# Fitting a nanobody to CheD

Two helices and a neighboring loop form a surface of exposed leucines, charged side chains and accessible backbone on CheD, a probable chemoreceptor glutamine deamidase from Aquitalea. Our binder, a 115-residue nanobody, covers this patch. All structures and binding effects here are computed, not measured.

Target sequence: MPNIADKEIFLHPGEWAFEAGHVRISTLLGSCVAIVLWHPQLQLGGMCHYLLARRNGPSDTLSGRYGEEAMLLLLRAVLGCGRPLHEFQCHLLGGASVLAHPDGDHQHDVAGHNIEQARQMARQLGLQVQSESLGGCCPRLVVLDVQTGEVQVRLSQESELPALTTKRKKA

Starting nanobody: EVQLVESGGGLVQAGESLRLSCAASGSNFTILYMGWYRQPPGKQREGVAAIFITGATEYAESVKGRFAISKANAKNTVYLQMNSLRPEDTAVYYCKVWTNTGDYWGQGTQVTVSS

The two are predicted to dock like this:
């Protein structure tokens, strides 16, 4: 029996995907949050990966780097399938505090803000949250198997933290 | 196909108020995001206020405390209440609506605030 996905998608910060069939969608999360929406009857769904809860002020284009806007981009695909949003299972993942800074700048509470944003959006949209894996101090590798709806979460080893923090910090 | 109808612009004196509205019509769409943008004379278009399907709102710093965005979901309509208007608020105001089927801009409505 084949267990090999026909397609594998890795999401970087700000990216999202919505798929059907033999597809695996994965991402790596430090302080970022991923939101999964999956439909158990149609066996389709997707994931978004956002970096910051909200931007400062309106923009005329949407960016998946901001939680509010990432949710809209994912919802556009989700609603395009023609099924009510409450039929989707939701998973909330990420928000690890991997870059603790003692100076008290609220920029260093990015993980907390991202977690609060995910929970608030899920509540305001009435999403059926099936599971959460939020907070803590370790990065997460997340894999959604689109065909089955299985969400696997693995905590990353310490040796991967420097690459994440160096490559993910942008002004 | 979604059509937008903007209304509520005009000429007012500084300190007065205006209420803009933007009604979206069409079939088979869900509004995810509604916003107001403005283009002052000789300047680039800038964001003013936005409201998301979640109910969250965003405002440009220059209008916080003076402008309020709201929506009526049953009418697919967004409103911008503009209080304490200033001459620098003079601009063409555009409604933008982002749906599950596409992005749409209104034709614009002129707001002129005289000193």
């Amino acid at each position: 029996m084949p267990n090999i996905a026909d397609k594998e998608i890795f999401l970087h910060p700000g990216e999202w995907a919505f798929e059907a069939g033999h597809v695996r969608i994965s991402t790596l999360l430090g302080s970022c949050v991923a939101i999964v929406l999956w439909h158990p009857q149609l066996q389709l769904g997707g994931m978004c990966h956002y970096l910051l809860a909200r931007r400062n002020g309106p923009s005329d284009t949407l960016s998946g780097r901001y939680g509010e806007e990432a949710m809209l981009l994912l919802l556009r695909a989700v609603l395009g399938c023609g099924r009510p949003l409450h039929e989707f299972q939701c998973h909330l993942l990420g928000g690890a505090s991997v870059l603790a800074h003692p100076d008290g700048d609220h920029q260093h509470d990015v993980a907390g803000h991202n977690i609060e944003q995910a929970r608030q959006m899920a509540r305001q949209l009435g999403l059926q949250v099936q599971s959460e894996s939020l907070g803590g101090c370790c990065p997460r590798l997340v894999v959604l198997d689109v065909q089955t709806g299985e969400v696997q979460v693995r905590l990353s080893q310490e040796s991967e933290l420097p690459a994440l923090t160096t490559k993910r910090k942008k002004a | 196909e979604v059509q937008l109808v903007e209304s509520g612009g005009g000429l007012v004196q500084a300190g007065e108020s205006l209420r803009l509205s933007c009604a979206a019509s069409g079939s088979n769409f869900t509004i995810l995001y509604m916003g107001w943008y403005r283009q002052p004379p000789g300047k680039q278009r800038e964001g003013v206020a936005a409201i998301f399907i979640t109910g969250a709102t965003e405002y440009a710093e220059s209008v916080k405390g003076r402008f309020a965005i709201s929506k009526a979901n049953a009418k697919n309509t967004v409103y911008l209440q503009m209080n304490s208007l200033r001459p620098e608020d003079t601009a063409v105001y555009y409604c933008k609506v982002w749906t599950n089927t596409g992005d749409y801009w209104g034709q614009g409505t002129q707001v002129t605030v005289s000193s």

Every substitution is in the binder, and each mutant is compared with the baseline, the best design so far. Numbering runs sequentially along each chain, without an antibody scheme.

## Threonine 57 to valine, tryptophan 98 to phenylalanine

The binder's Thr57, in CDR2, has no steady partner, while Trp98, in CDR3, rests against CheD's Leu62, Leu72, Leu73 and Arg76. With both replaced, the target is predicted to be held more tightly, and this becomes the baseline.

Phe98 keeps those contacts except Leu73, and Val57 makes no lasting contact. The smaller ring may fit better, but neither substitution is tested alone.

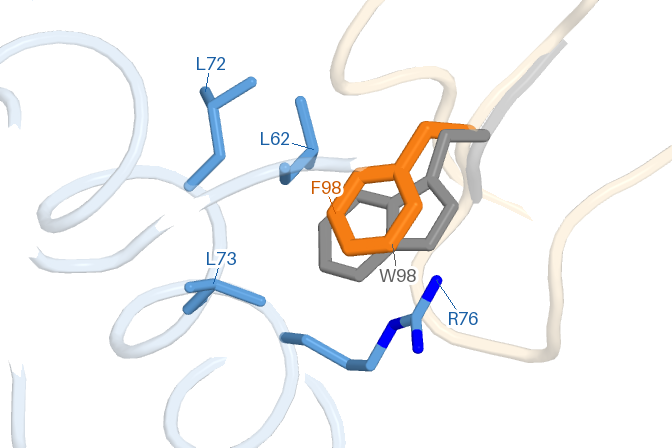
Tryptophan 98 to phenylalanine beside CheD's Leu62, Leu72, Leu73 and Arg76, with the old side chain gray, the new orange and target residues blue. In every panel, a dashed line is a polar contact in that particular model; the description keeps to bonds found in a majority of the models.

## Asparagine 100 to aspartate

Asn100, in CDR3, touches the target's Leu79. For the aspartate mutant, predicted affinity holds about steady, so the baseline stays. Asp100 meets the same leucine, which offers its charge no partner.

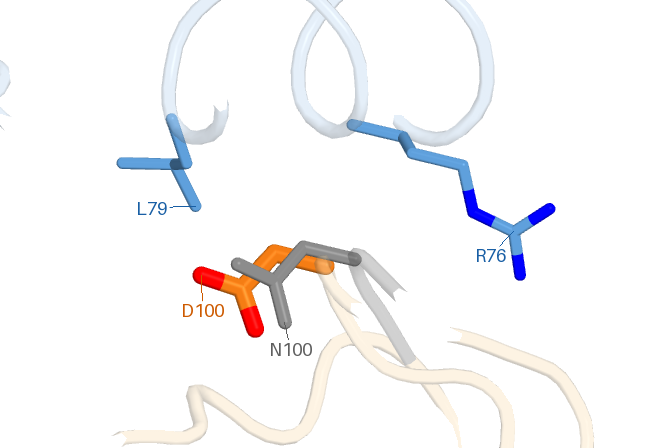
Asparagine 100 to aspartate near CheD's Arg76 and Leu79.

## Isoleucine 53 to threonine, asparagine 100 to histidine

Ile53, in CDR2, leans on CheD's Leu125, and Asn100 on its Leu79. The sequence containing both substitutions is predicted to bind far more loosely.

His100 still reaches Leu79, but Thr53 only grazes the target's Leu72 and Leu125. Lost hydrophobic packing at position 53 is a plausible cause, though histidine may contribute.

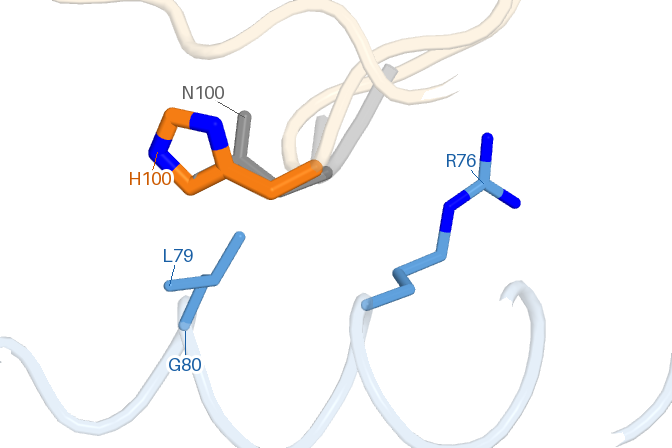
Asparagine 100 to histidine near CheD's Arg76, Leu79 and Gly80.

## Tyrosine 33 to arginine, glutamate 58 to glutamine, asparagine 100 to glutamine

Tyr33, in CDR1, touches CheD's Leu72, and Asn100 its Leu79. Glu58, in CDR2, lies along the target's Gly57 and Pro58, near the like charge of its Glu69. The predicted effect is a tighter hold, and all three substitutions carry forward.

Arg33 hydrogen-bonds to CheD's Ser59 backbone and lies against its Leu62 and Leu72. Gln58 bonds to the target's Arg55 backbone, Val57 gains a backbone bond to its Arg54, and Gln100 adds contact with its Arg76. Better loop pairing and less repulsion may outweigh the lost bond from binder Thr54 to target Glu68.

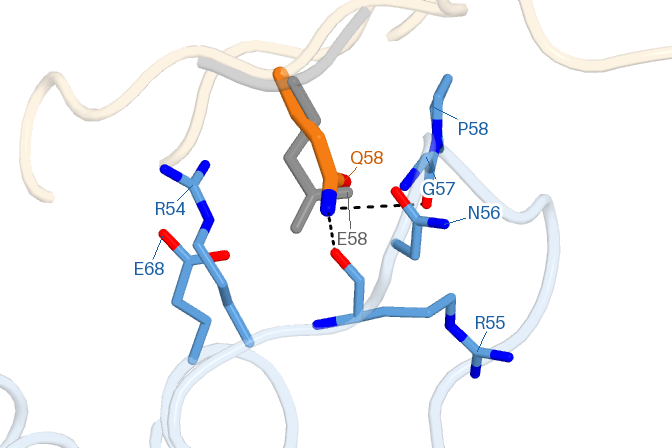
Glutamate 58 to glutamine beside CheD's loop from Arg54 to Pro58.

## Leucine 32 to aspartate, isoleucine 53 to tyrosine

Leu32, in CDR1, sits against CheD's Leu75 and Arg76, and Ile53 against its Leu125. The prediction classes this mutant as affinity-reducing.

Tyr53 keeps Leu125 and bonds to the target's Glu68 backbone, but Asp32 merely brushes its Leu72, which the binder's Arg33 and Phe52 stop covering. A carboxylate probably suits this greasy patch poorly.

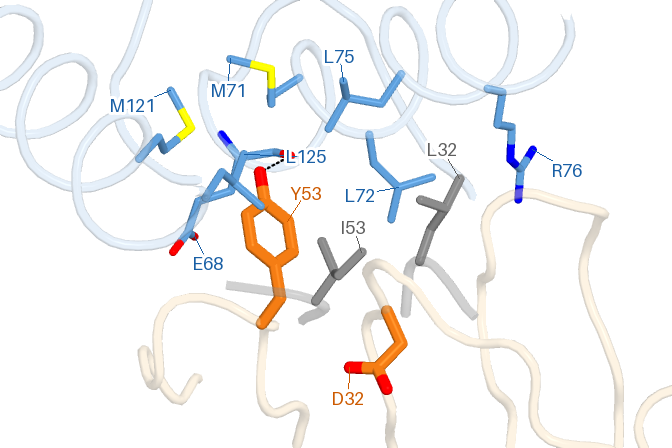
Leucine 32 to aspartate and isoleucine 53 to tyrosine among CheD's Glu68, Leu72, Leu75 and Leu125.

## Phenylalanine 52 to arginine, threonine 54 to glutamine, glutamine 100 to serine

In CDR2, Phe52 covers CheD's Glu68 and Leu72, and Thr54 its Gln124 and Leu125. Gln100 meets its Arg76 and Leu79. Should all three change, the target is expected to be held much more weakly.

Arg52 forms a salt bridge with Glu68 but leaves Leu72 and approaches the target's positive Arg54. Gln54 loses Leu125, and Ser100 loses Arg76. The bridge apparently cannot repay so much lost packing.

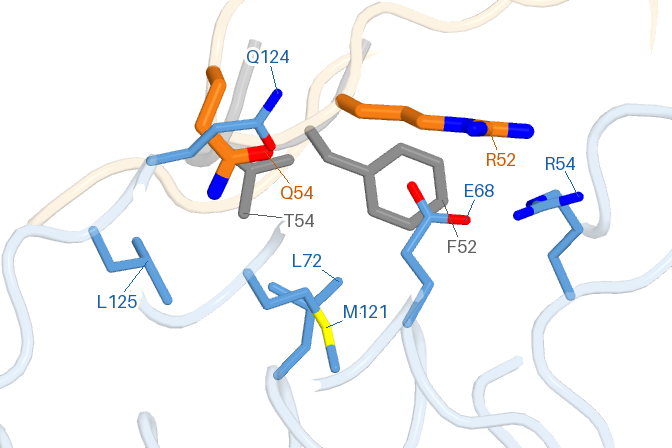
Phenylalanine 52 to arginine and threonine 54 to glutamine near CheD's Arg54, Glu68, Leu72 and Gln124.

## Leucine 32 to isoleucine

The baseline's Leu32 contacts CheD's Leu75 and Arg76. For the isoleucine mutant, computed affinity is essentially unchanged, and leucine stays. Ile32 shifts to the target's Leu72, seemingly an even trade of nonpolar contacts.

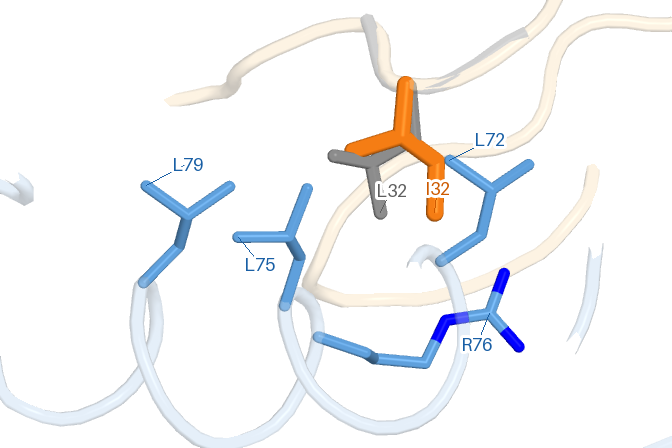
Leucine 32 to isoleucine beside CheD's Leu72, Leu75 and Arg76.

## Alanine 56 to aspartate

Ala56, in CDR2, hardly reaches CheD's Glu68. The sequence containing aspartate is predicted to bind about as tightly and is not kept. Asp56 hydrogen-bonds to the target's Gln120 and Gln124, but repulsion from Glu68 may cancel the gain.

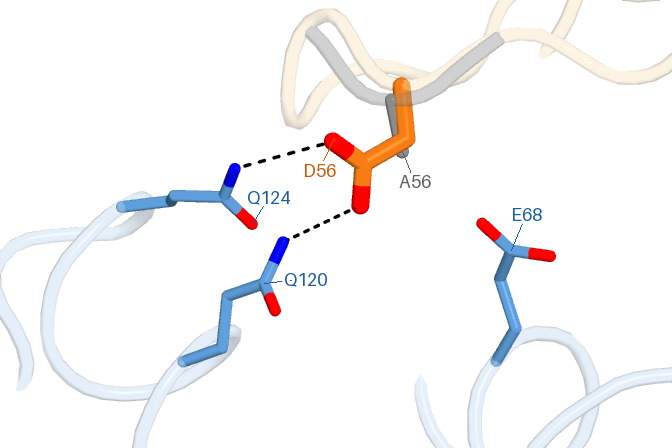
Alanine 56 to aspartate near CheD's Glu68, Gln120 and Gln124.

## Leucine 32 to serine, threonine 99 to alanine

Leu32 rests on CheD's Leu75 and Arg76, and CDR3's Thr99 bonds to that arginine through its own backbone. The modelled effect of replacing both is a far looser hold.

Ala99 preserves the bond. Ser32 touches the target's Leu72 and bonds to its Glu68 backbone, while the binder's Arg33 and Phe52 leave Leu72 and its Thr30 leaves CheD's Leu79. A small polar residue at 32 may unsettle the surrounding fit.

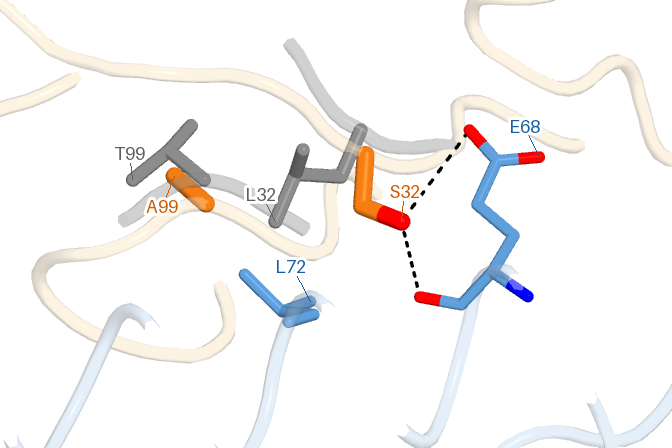
Leucine 32 to serine and threonine 99 to alanine with CheD's Glu68 and Leu72, the old binder overlaid on the new pose.

## Arginine 33 to lysine, isoleucine 53 to tyrosine, threonine 99 to tryptophan

Arg33 engages CheD's Ser59, Leu62 and Leu72, Ile53 its Leu125, and Thr99 its Arg76. This mutant is predicted to be affinity-neutral, leaving the baseline in place.

Lys33 keeps the Ser59 bond but loses both leucines, Tyr53 adds the target's Leu75, and Trp99 retains the backbone bond. Gains and losses may balance.

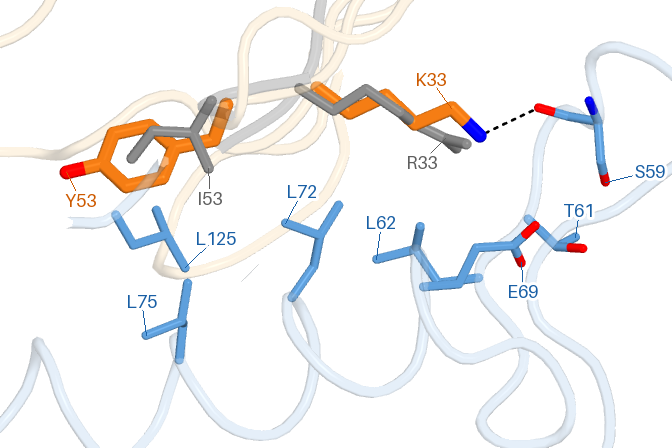
Arginine 33 to lysine and isoleucine 53 to tyrosine among CheD's Ser59, Leu62, Leu75 and Leu125.

## Leucine 32 to glutamate, tyrosine 59 to leucine

Leu32 lies against CheD's Leu75 and Arg76, while CDR2's Tyr59 skims its Gly57 and Pro58. Should both be replaced, the predicted hold is much weaker.

Glu32 touches the target's Leu72 and forms a salt bridge with Arg76, but loses Leu75. Leu59 remains peripheral. Placing a charge among leucines probably costs more than the bridge returns, though losing the tyrosine could also matter.

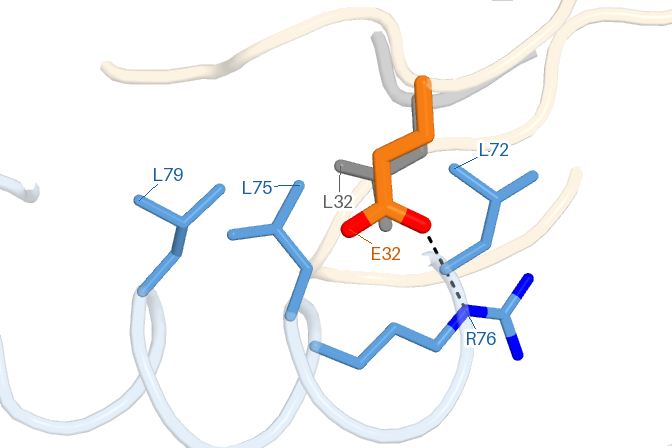
Leucine 32 to glutamate beside CheD's Leu72, Leu75 and Arg76.

## Leucine 32 to isoleucine, lysine 96 to arginine, glycine 102 to arginine

Leu32 meets CheD's Leu75 and Arg76. In CDR3, Lys96 bonds to the target's Asp60 backbone and Gly102 grazes its Arg76. For this mutant, predicted affinity declines sharply.

Ile32 touches CheD's Leu72 and Arg76, Arg96 keeps the bond, and Arg102 adds little, while the binder's Val57 and Gln58 lose hydrogen bonds to the target's loop. Isoleucine alone is tolerated, so suspicion falls on one or both arginines, or on the combination.

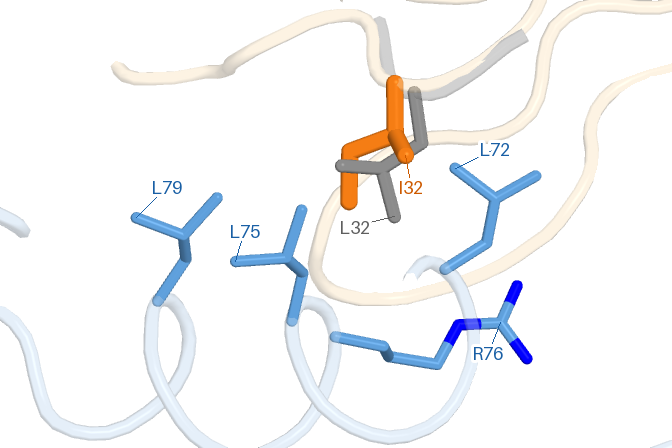
Leucine 32 to isoleucine near CheD's Leu72, Leu75, Arg76 and Leu79.

## Phenylalanine 52 to tyrosine, lysine 96 to aspartate

Phe52 covers CheD's Glu68 and Leu72, and Lys96 holds its Asp60 backbone. The sequence containing both substitutions is predicted to bind with similar tightness and is not adopted.

Tyr52 preserves the ring's contacts, while Asp96 has no steady partner. Nearby changes may offset each other: binder Tyr37 gains a bond to the Asp60 backbone, and binder Asp103 loses its salt bridge with CheD's Arg76.

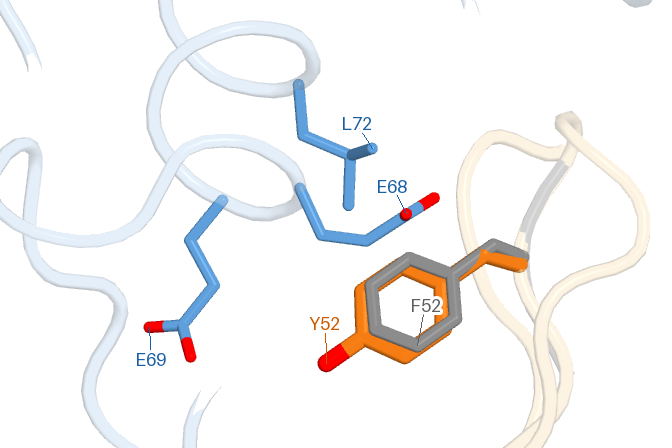
Phenylalanine 52 to tyrosine near CheD's Glu68, Glu69 and Leu72.

## Phenylalanine 52 to tyrosine alone

Here only Phe52, over CheD's Glu68 and Leu72, changes. The computed effect is a tighter hold, making this the baseline.

Tyr52 has the same partners, so its own contacts do not explain the gain. The fit may shift subtly, since binder Leu32 now also reaches Leu72 and Gln58 meets the target's Arg54. By comparison, aspartate at 96 appears to cancel this benefit in the previous mutant.

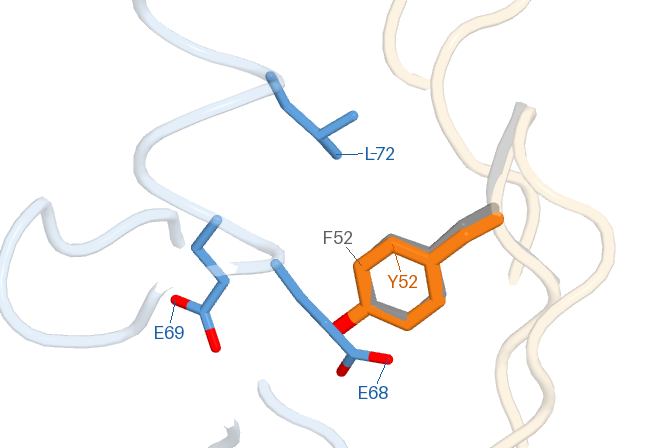
Phenylalanine 52 to tyrosine beside CheD's Glu68, Glu69 and Leu72.

## Tyrosine 52 to glutamine

Tyr52 spans CheD's Glu68 and Leu72. The glutamine mutant is predicted to be affinity-reducing. Gln52 hydrogen-bonds to Glu68 and still touches Leu72, but the binder's Leu32 and Gln58 lose their recent gains. A broad ring seems to support its neighbors better than a flexible amide.

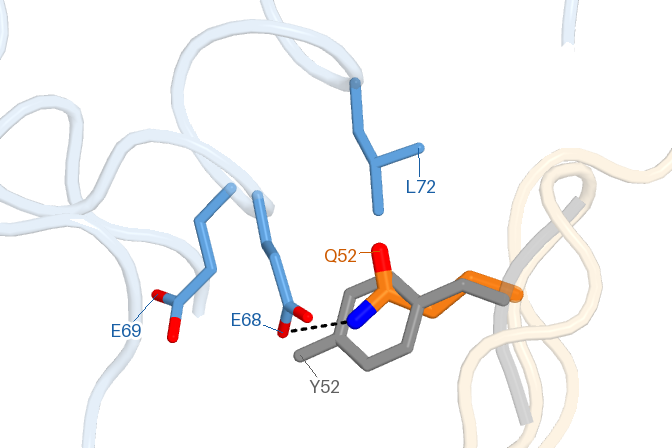
Tyrosine 52 to glutamine beside CheD's Glu68, Glu69 and Leu72.

## What CheD wants from a binder

The best design combines tyrosine 33 to arginine, phenylalanine 52 to tyrosine, threonine 57 to valine, glutamate 58 to glutamine, tryptophan 98 to phenylalanine and asparagine 100 to glutamine. Its interface is confidently modelled, and its predicted binding is far better than the starting nanobody's.

Final sequence: EVQLVESGGGLVQAGESLRLSCAASGSNFTILRMGWYRQPPGKQREGVAAIYITGAVQYAESVKGRFAISKANAKNTVYLQMNSLRPEDTAVYYCKVFTQTGDYWGQGTQVTVSS

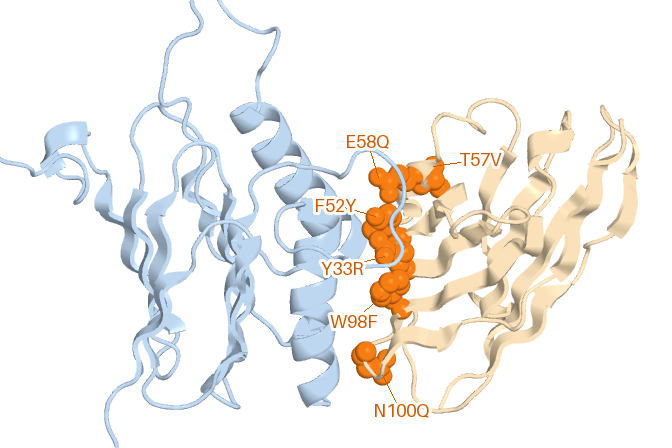
The final complex, with CheD pale blue, the nanobody pale orange and substituted side chains as orange spheres.

The predictions favor covering CheD's helical leucines with leucine or isoleucine at binder position 32, an aromatic ring at 52 (preferably tyrosine) and a sizable hydrophobic side chain at 53. The binder's Thr30, Thr54, Phe98 and Gln100 complete that cover. Along the target's loop, they favor hydrogen bonds to backbone from the binder's Arg33, Tyr37, Gln58 and Lys96, although these are not tested individually.

They disfavor designs with charged or small polar residues at 32, no ring at 52, or arginines added together at 96 and 102. On this surface, a new salt bridge or hydrogen bond is not expected to make up for lost hydrophobic packing.